Side-chain replacements in a nanobody against a helix-turn-helix protein

The target is a helix-turn-helix DNA binding domain protein from unclassified Zierdtviridae.

Target sequence: MATTAALDARMADLTATADKYGWTVTRMGRMLLCERDGDHIGIDVSASTGTVTTATRERAGSGGYRTALTRCERDDVTGKPVPKLDTVRGWLAERR

Starting nanobody, numbered sequentially along the chain: EVQLVESGGGLVQAGGSLRLSCVASGITSISSNMAWYRQPPGNERDWVATIFGSMPFYADSVKGRFTVSRDNAKNTLYLQMNSLEPEDTATYYCWDAKRKIWGQGTLVTVSS

This is the structural model for those sequences.
Amino acid sequence: MATTAALDARMADLTATADKYGWTVTRMGRMLLCERDGDHIGIDVSASTGTVTTATRERAGSGGYRTALTRCERDDVTGKPVPKLDTVRGWLAERR
Amino acid sequence: EVQLVESGGGLVQAGGSLRLSCVASGITSISSNMAWYRQPPGNERDWVATIFGSMPFYADSVKGRFTVSRDNAKNTLYLQMNSLEPEDTATYYCWDAKRKIWGQGTLVTVSS
Repeated sequence: MATTAALDARMADLTATADKYGWTVTRMGRMLLCERDGDHIGIDVSASTGTVTTATRERAGSGGYRTALTRCERDDVTGKPVPKLDTVRGWLAERR
Repeated sequence: EVQLVESGGGLVQAGGSLRLSCVASGITSISSNMAWYRQPPGNERDWVATIFGSMPFYADSVKGRFTVSRDNAKNTLYLQMNSLEPEDTATYYCWDAKRKIWGQGTLVTVSS
């Protein structure tokens, strides 16, 4: 399947963020797989628009518990939806 | 030396099932990022499934039919293949994404 420029740009951006915070990153088509100290994050990006469509995380020591980001989270203060991209950037930026 | 050895391939009728195994030797544990690929006769090697930690990911063509799993105690990666179709005929390869090594492959032939 051909990769769009929007997809490539998003992947480069997310990879740079992941690298900054010490994640080992593997790109698999439209998915970005990030691992750090036993933590795993899988990020799915739209091939046509470059938007984050879903993401899943598994924390080290959780016994395989997974958090799925299929809907936007809501800001605790404003109540407004948080873009999935911002949520994922927050996951990558968490302290080690 | 680290080696990946696939087994469980064979001839099966359409609609049948097979379970492939990939046993790793020369290491204490398989990588978090392990995958199955397949190469149909005369074609390129195509991605089939990945297990990343405990999170499985699948190519669209196999979703709902194939299940990837791991047994860390046995240093083994599995691929359960159900509802096999003639289009699934291929040599199946195990891939360790961290170490960047391939297994030797196991042939699956699905007859109509």

All structures and binding effects here come from computation, not measurement.

The first design has arginine in place of Ser32 in CDR1, and its predicted effect is to reduce binding. The serine hydrogen-bonds to target His40 and rests against it, whereas arginine only grazes His40 and Glu58. New contacts elsewhere, including a salt bridge from binder Asp60 to target Arg30, apparently do not compensate. The starting sequence remains the baseline.

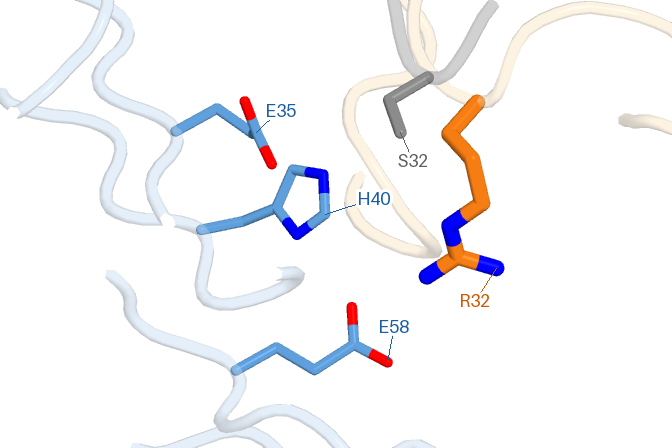
Arginine (orange) in place of Ser32 (gray), with target Glu35, His40 and Glu58 in blue. Each close-up shows one of several predicted models, with close polar atoms joined by dashes; the text goes by what most predictions agree on, which may be fewer bonds.

With threonine in place of Phe57 in CDR2, predicted affinity drops sharply. The phenyl ring lies on target Met31 and Leu33, a hydrophobic patch on the strands, and with threonine no reliable binding arrangement emerges. A small polar side chain probably cannot cover that patch.

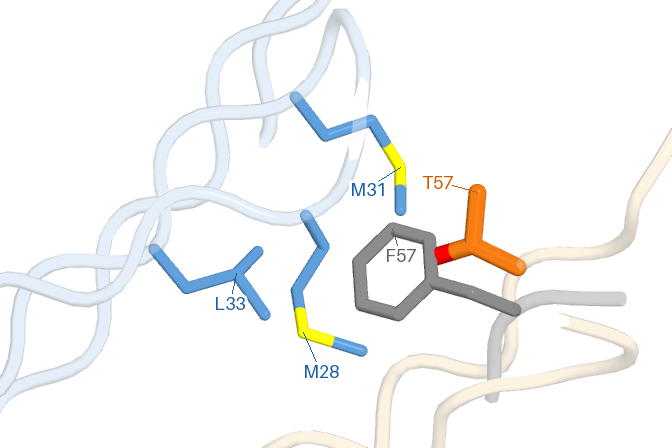
Threonine in place of Phe57, with target Met28, Met31 and Leu33.

Modelled binding is stronger with leucine in place of Met55 in CDR2. Methionine touches target His40, Thr56 and Arg66; leucine keeps these and adds Ile41, Arg57 and Glu58. Its branched tip seems to fit better against the nonpolar parts of these mostly polar residues. Binder Phe57 also reaches target Gly42, while binder Ser32 stops leaning on His40. This design becomes the baseline.

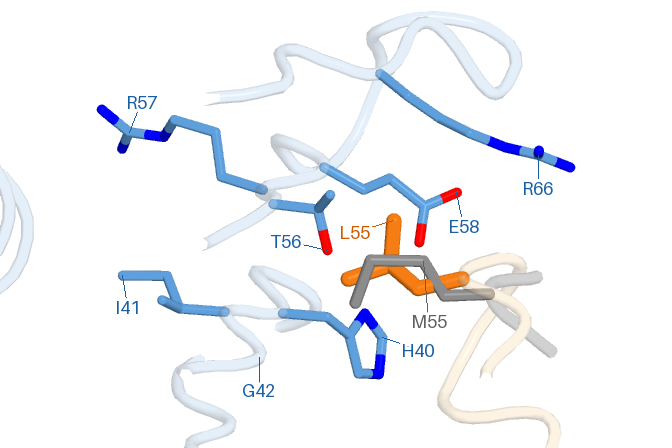
Leucine in place of Met55, with target His40, Ile41, Thr56, Arg57, Glu58 and Arg66.

Combining leucine in place of Phe52, histidine in place of Ser54 and glutamate in place of Leu55 is predicted to be a large setback. In the baseline, Phe52 covers target Leu33, Cys34, Glu35 and His40, and Ser54 hydrogen-bonds to target Glu58 and Arg66. The variant cannot be placed with confidence. A carboxylate near Glu58 could be repelled, but the replacements cannot be judged separately.

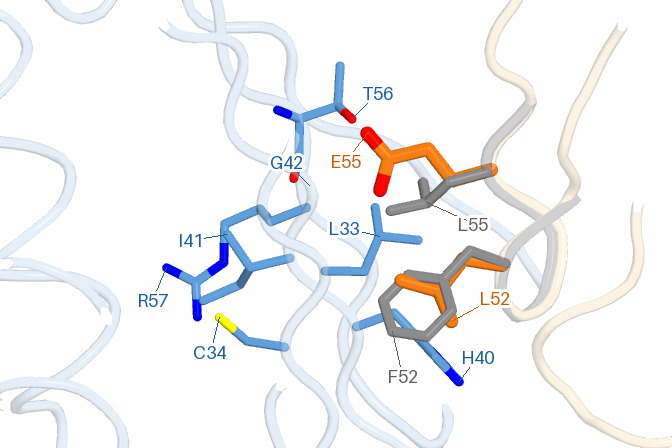
Leucine in place of Phe52 and glutamate in place of Leu55, overlaid on the earlier pose, with target Leu33, His40 and Thr56.

The next design has histidine in place of Asn33, leucine in place of Phe52 and histidine in place of Lys98, and the computed effect is to improve binding. Asn33 in CDR1 only brushes target Thr26 and Leu33, and Lys98 in CDR3 has no steady partner; both histidines hydrogen-bond to target Glu35, a good acceptor. Leu52 keeps the ring's contacts except Cys34. The bond from binder Ser32 to target His40 is lost, and binder Thr50 moves from target Met28 to Leu33. No single replacement can take the credit here, and all three enter the baseline.

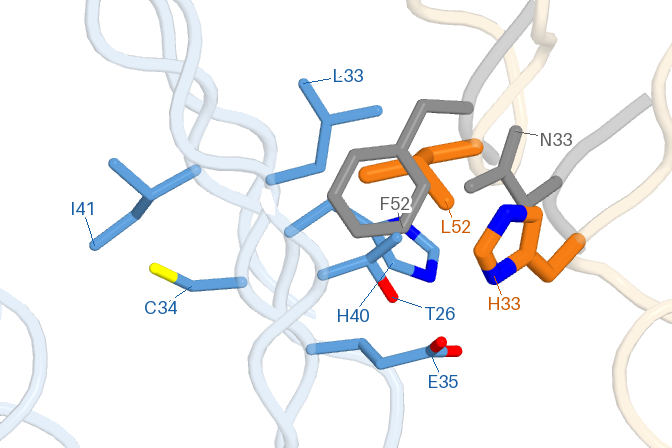
Leucine in place of Phe52 and histidine in place of Asn33, with target Thr26, Leu33, Glu35 and His40.

With threonine in place of Ser32, expected affinity slips. Serine now makes only glancing contact with target Glu35 and His40, while threonine hydrogen-bonds to the former and presses on the latter. However, binder His33 loses both its bond and its packing with Glu35, suggesting that the larger residue gains at its neighbour's expense.

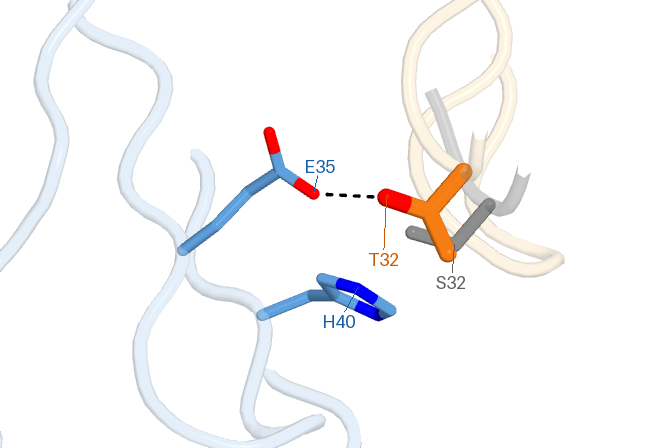
Threonine in place of Ser32, with target Glu35 and His40.

Predicted binding is much weaker with asparagine in place of Leu55. Leucine sits among target His40, Thr56, Arg57, Glu58 and Arg66, and the variant gives no dependable complex. The two side chains are similar in size and branching, so the site probably needs a nonpolar occupant despite its polar surroundings.

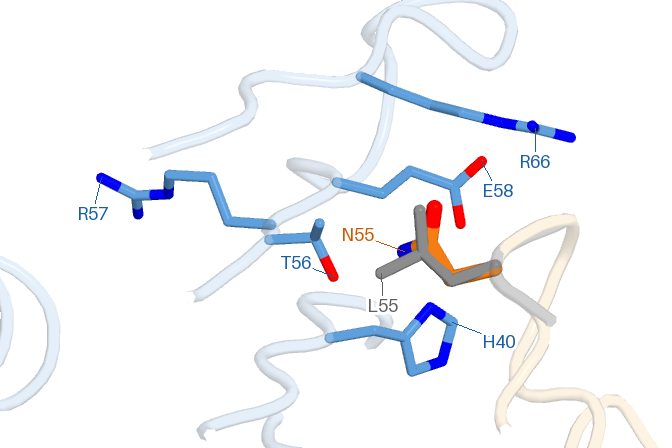
Asparagine in place of Leu55, overlaid on the earlier pose, with target His40, Thr56, Arg57, Glu58 and Arg66.

Proline in place of Leu55 is likely a major setback. Leucine's packing between target His40 and Arg66 gives way to an uncertain placement. Proline is nonpolar, but it has little reach and restricts the backbone, and either property could disturb CDR2.

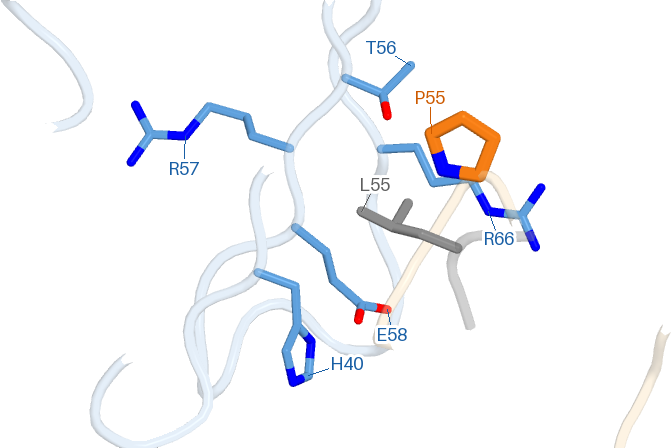
Proline in place of Leu55, overlaid on the earlier pose, with target His40, Thr56 and Arg66.

Together, isoleucine in place of Leu52, alanine in place of Ser54 and leucine in place of Tyr58 greatly reduce modelled binding. In the baseline, Leu52 contacts target Leu33, Glu35 and His40, Ser54 bonds to target Glu58 and Arg66, and Tyr58 just skims target Met31. The variant has no well-defined bound position. Losing the serine hydroxyl is a plausible cause, though this design does not isolate it.

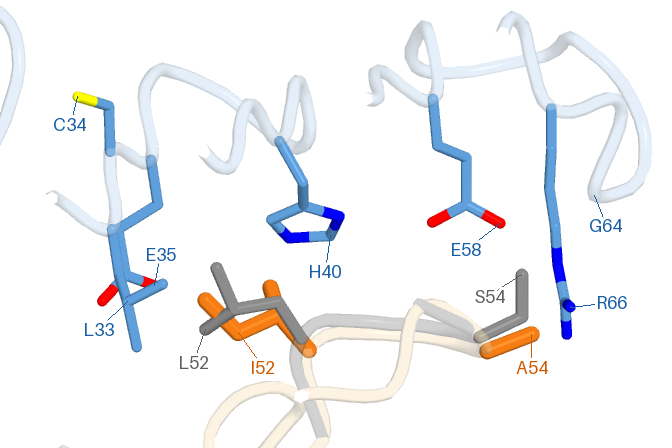
Isoleucine in place of Leu52 and alanine in place of Ser54, overlaid on the earlier pose, with target Leu33, His40, Glu58 and Arg66.

With histidine in place of Leu52, histidine in place of Gly53 and glutamate in place of Ser54, computed affinity falls steeply. Gly53 lies just within reach of target His40 and Glu58, so a ring there may crowd them. The design also removes leucine from target Leu33 and substitutes an acid for a hydrogen-bond partner of Glu58. Without a trustworthy model of the complex, these remain possibilities.

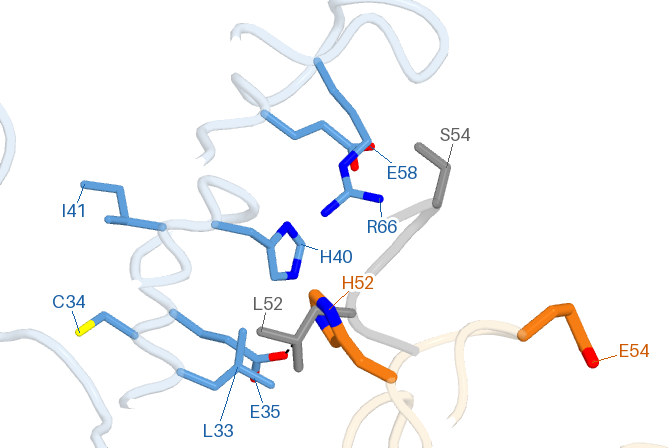
Histidine in place of Leu52 and glutamate in place of Ser54, with target Leu33, His40, Glu58 and Arg66.

Binding is expected to be far weaker with valine in place of Leu55. The nanobody finds no convincing position on the target. Valine is hydrophobic but shorter, and branches next to the backbone, so it probably cannot span target His40, Thr56 and Arg66 as leucine does.

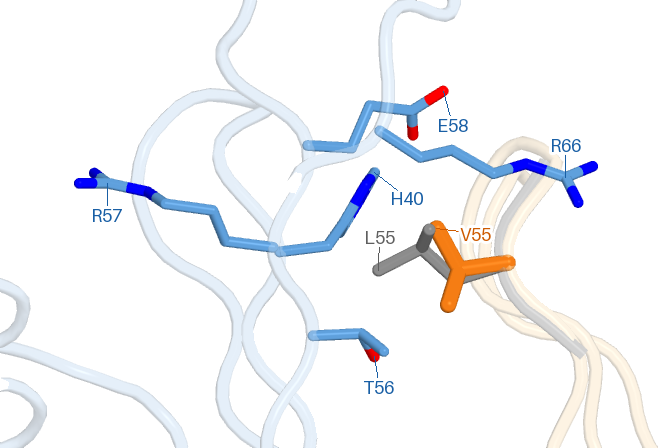
Valine in place of Leu55, overlaid on the earlier pose, with target His40, Thr56 and Arg66.

Lysine in place of Leu55 is predicted to be a severe setback. It forms a salt bridge with target Glu58, but leucine's packing disappears and the nanobody shifts. Binder His33 leaves target Glu35 for Thr24 and Thr26, and framework Trp47 comes off target Met31. An attractive charge pair seems a poor exchange for a snug nonpolar fit.

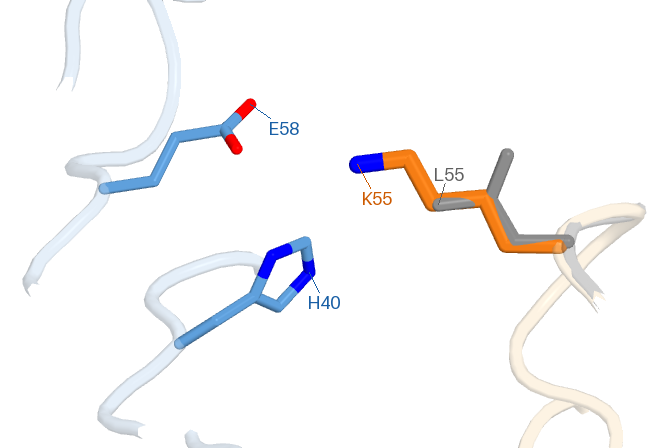
Lysine in place of Leu55, with the old binder overlaid on the new pose beside target His40 and Glu58.

The computed effect of isoleucine in place of Phe57 is to reduce binding greatly. The ring spans target Met31, Leu33 and Gly42, whereas the variant's contacts cannot be assigned reliably. Taken with the threonine result, this suggests that hydrophobicity alone is insufficient, and that a broad, flat ring suits the space over the glycine.

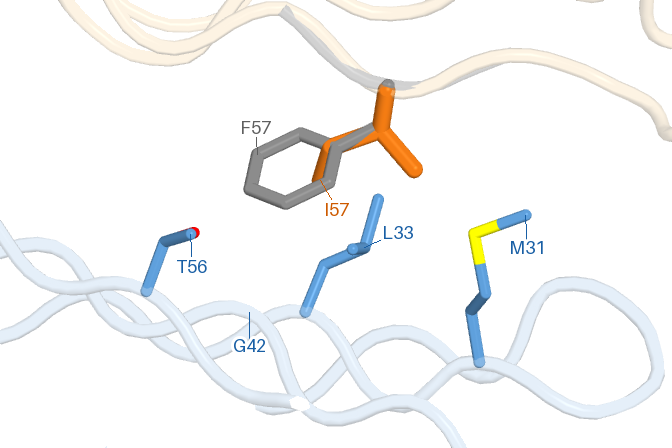
Isoleucine in place of Phe57, overlaid on the earlier pose, with target Met31, Leu33, Gly42 and Thr56.

With tyrosine in place of Thr50, glycine in place of Leu55 and valine in place of Phe57, predicted affinity plunges. The design adds bulk where Thr50 meets target Leu33, while stripping away side-chain surface that covers target His40, Thr56 and Met31. No credible complex results, and any of these CDR2 changes could contribute.

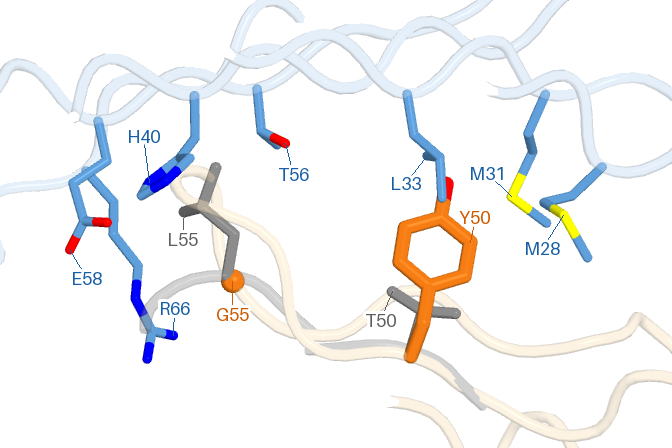
Glycine in place of Leu55 and tyrosine in place of Thr50, overlaid on the earlier pose, with target Met28, Leu33, His40 and Thr56.

Modelled binding is stronger with valine in place of His33. Histidine's hydrogen bond to target Glu35 goes, and valine settles against target Thr26 and Leu33, which offer suitable surfaces for its methyl groups. Glu35 gains binder Ser32 as a partner instead, perhaps making the exchange cheap. Binder Tyr37 and Thr50 take over from Trp47 on target Met28, and binder Ser54 loses its backbone bond to target Glu58. Val33 joins the baseline.

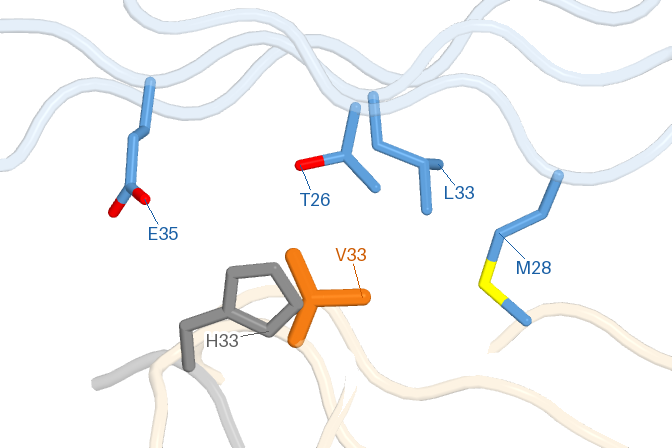
Valine in place of His33, with target Thr26, Met28, Leu33 and Glu35.

Phenylalanine in place of Leu52, restoring the starting residue, is likely a setback. The ring retains leucine's current contacts with target Leu33, His40 and Ile41, and adds Cys34 and Glu35. Yet binder Tyr37 and Thr50 lose target Met28, and binder Leu55 loses target Arg57. The extra bulk may keep the rest of the interface from seating.

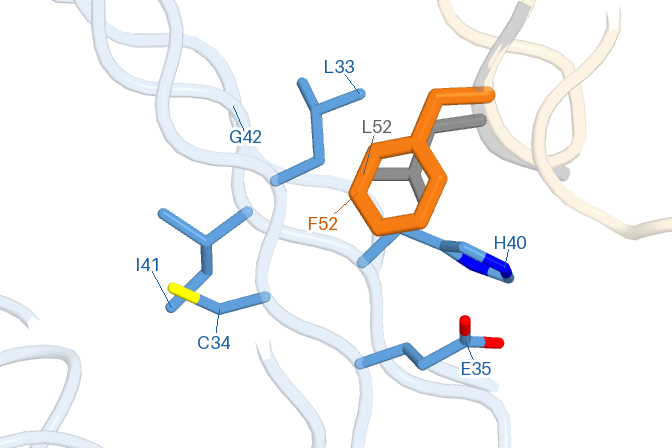
Phenylalanine in place of Leu52, with target Leu33, Cys34, Glu35, His40 and Ile41.

The predicted effect of phenylalanine in place of Val33 is to reduce binding. Like valine, it touches target Thr26 and Leu33, and it also reaches Glu35. Binder Thr50 slides from target Met28 to Leu33, and binder Trp47 returns to Met28. The contacts, mostly gains, do not readily explain the decline.

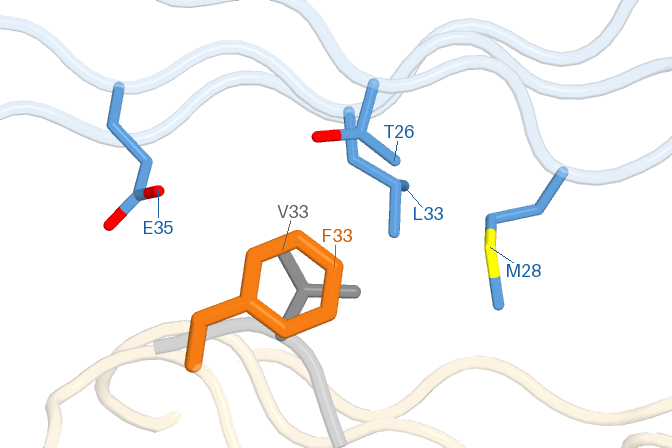
Phenylalanine in place of Val33, with target Thr26, Met28, Leu33 and Glu35.

With tryptophan in place of Leu55, expected affinity falls a long way. The variant's placement is unresolved, and the indole is probably too large for the space leucine fills among target His40, Thr56, Arg57, Glu58 and Arg66. The baseline keeps leucine.

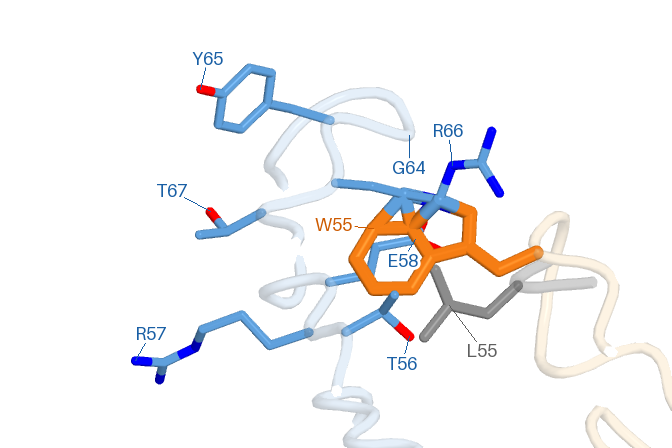
Tryptophan in place of Leu55, with target Thr56, Arg57, Glu58 and Arg66.

The best design overall has valine in place of Asn33, leucine in place of Phe52, leucine in place of Met55 and histidine in place of Lys98. It is predicted to bind far better than the starting nanobody, and its interface is modelled with confidence.

Its sequence: EVQLVESGGGLVQAGGSLRLSCVASGITSISSVMAWYRQPPGNERDWVATILGSLPFYADSVKGRFTVSRDNAKNTLYLQMNSLEPEDTATYYCWDAHRKIWGQGTLVTVSS

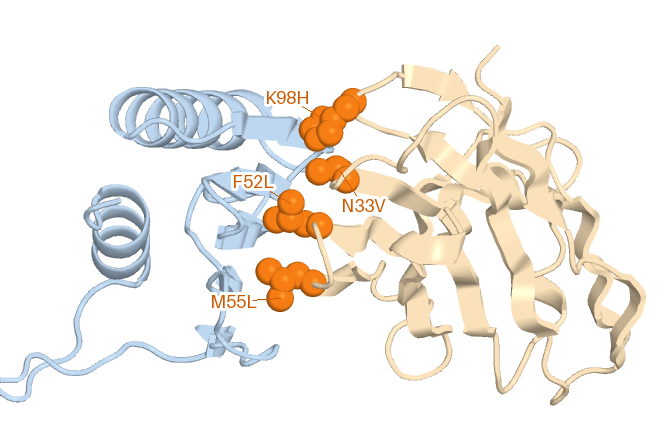
The whole final complex, with the target pale blue, the binder pale orange and the side chains that differ from the start as orange spheres.

Against this target, the predictions favor a CDR2 that lays closely fitted hydrophobic side chains across the strands. Binder position 55 does best with leucine, against target His40, Thr56, Arg57, Glu58 and Arg66. Methionine serves less well, and the shorter, polar, charged and much bulkier residues tried are all strongly disfavored. Position 57 prefers phenylalanine to threonine or isoleucine for covering target Met31, Leu33 and Gly42. Position 52 prefers leucine to phenylalanine against target Leu33, His40 and Ile41, at least alongside Val33. Binder Ser54, bonded to target Glu58 and Arg66, seems worth keeping, although it is only ever replaced in combination.

Around that core, the predictions favor compact valine at binder position 33, facing target Thr26 and Leu33, and serine over threonine or arginine at position 32. Binder Ser32 and His98 hydrogen-bond to target Glu35, though the histidine's own contribution is untested, and binder Tyr37, Trp47 and Thr50 cover the patch formed by target Met28 and Met31. The models argue against adding bulk or charge just to win a local contact, since here such gains repeatedly come with losses elsewhere in the interface.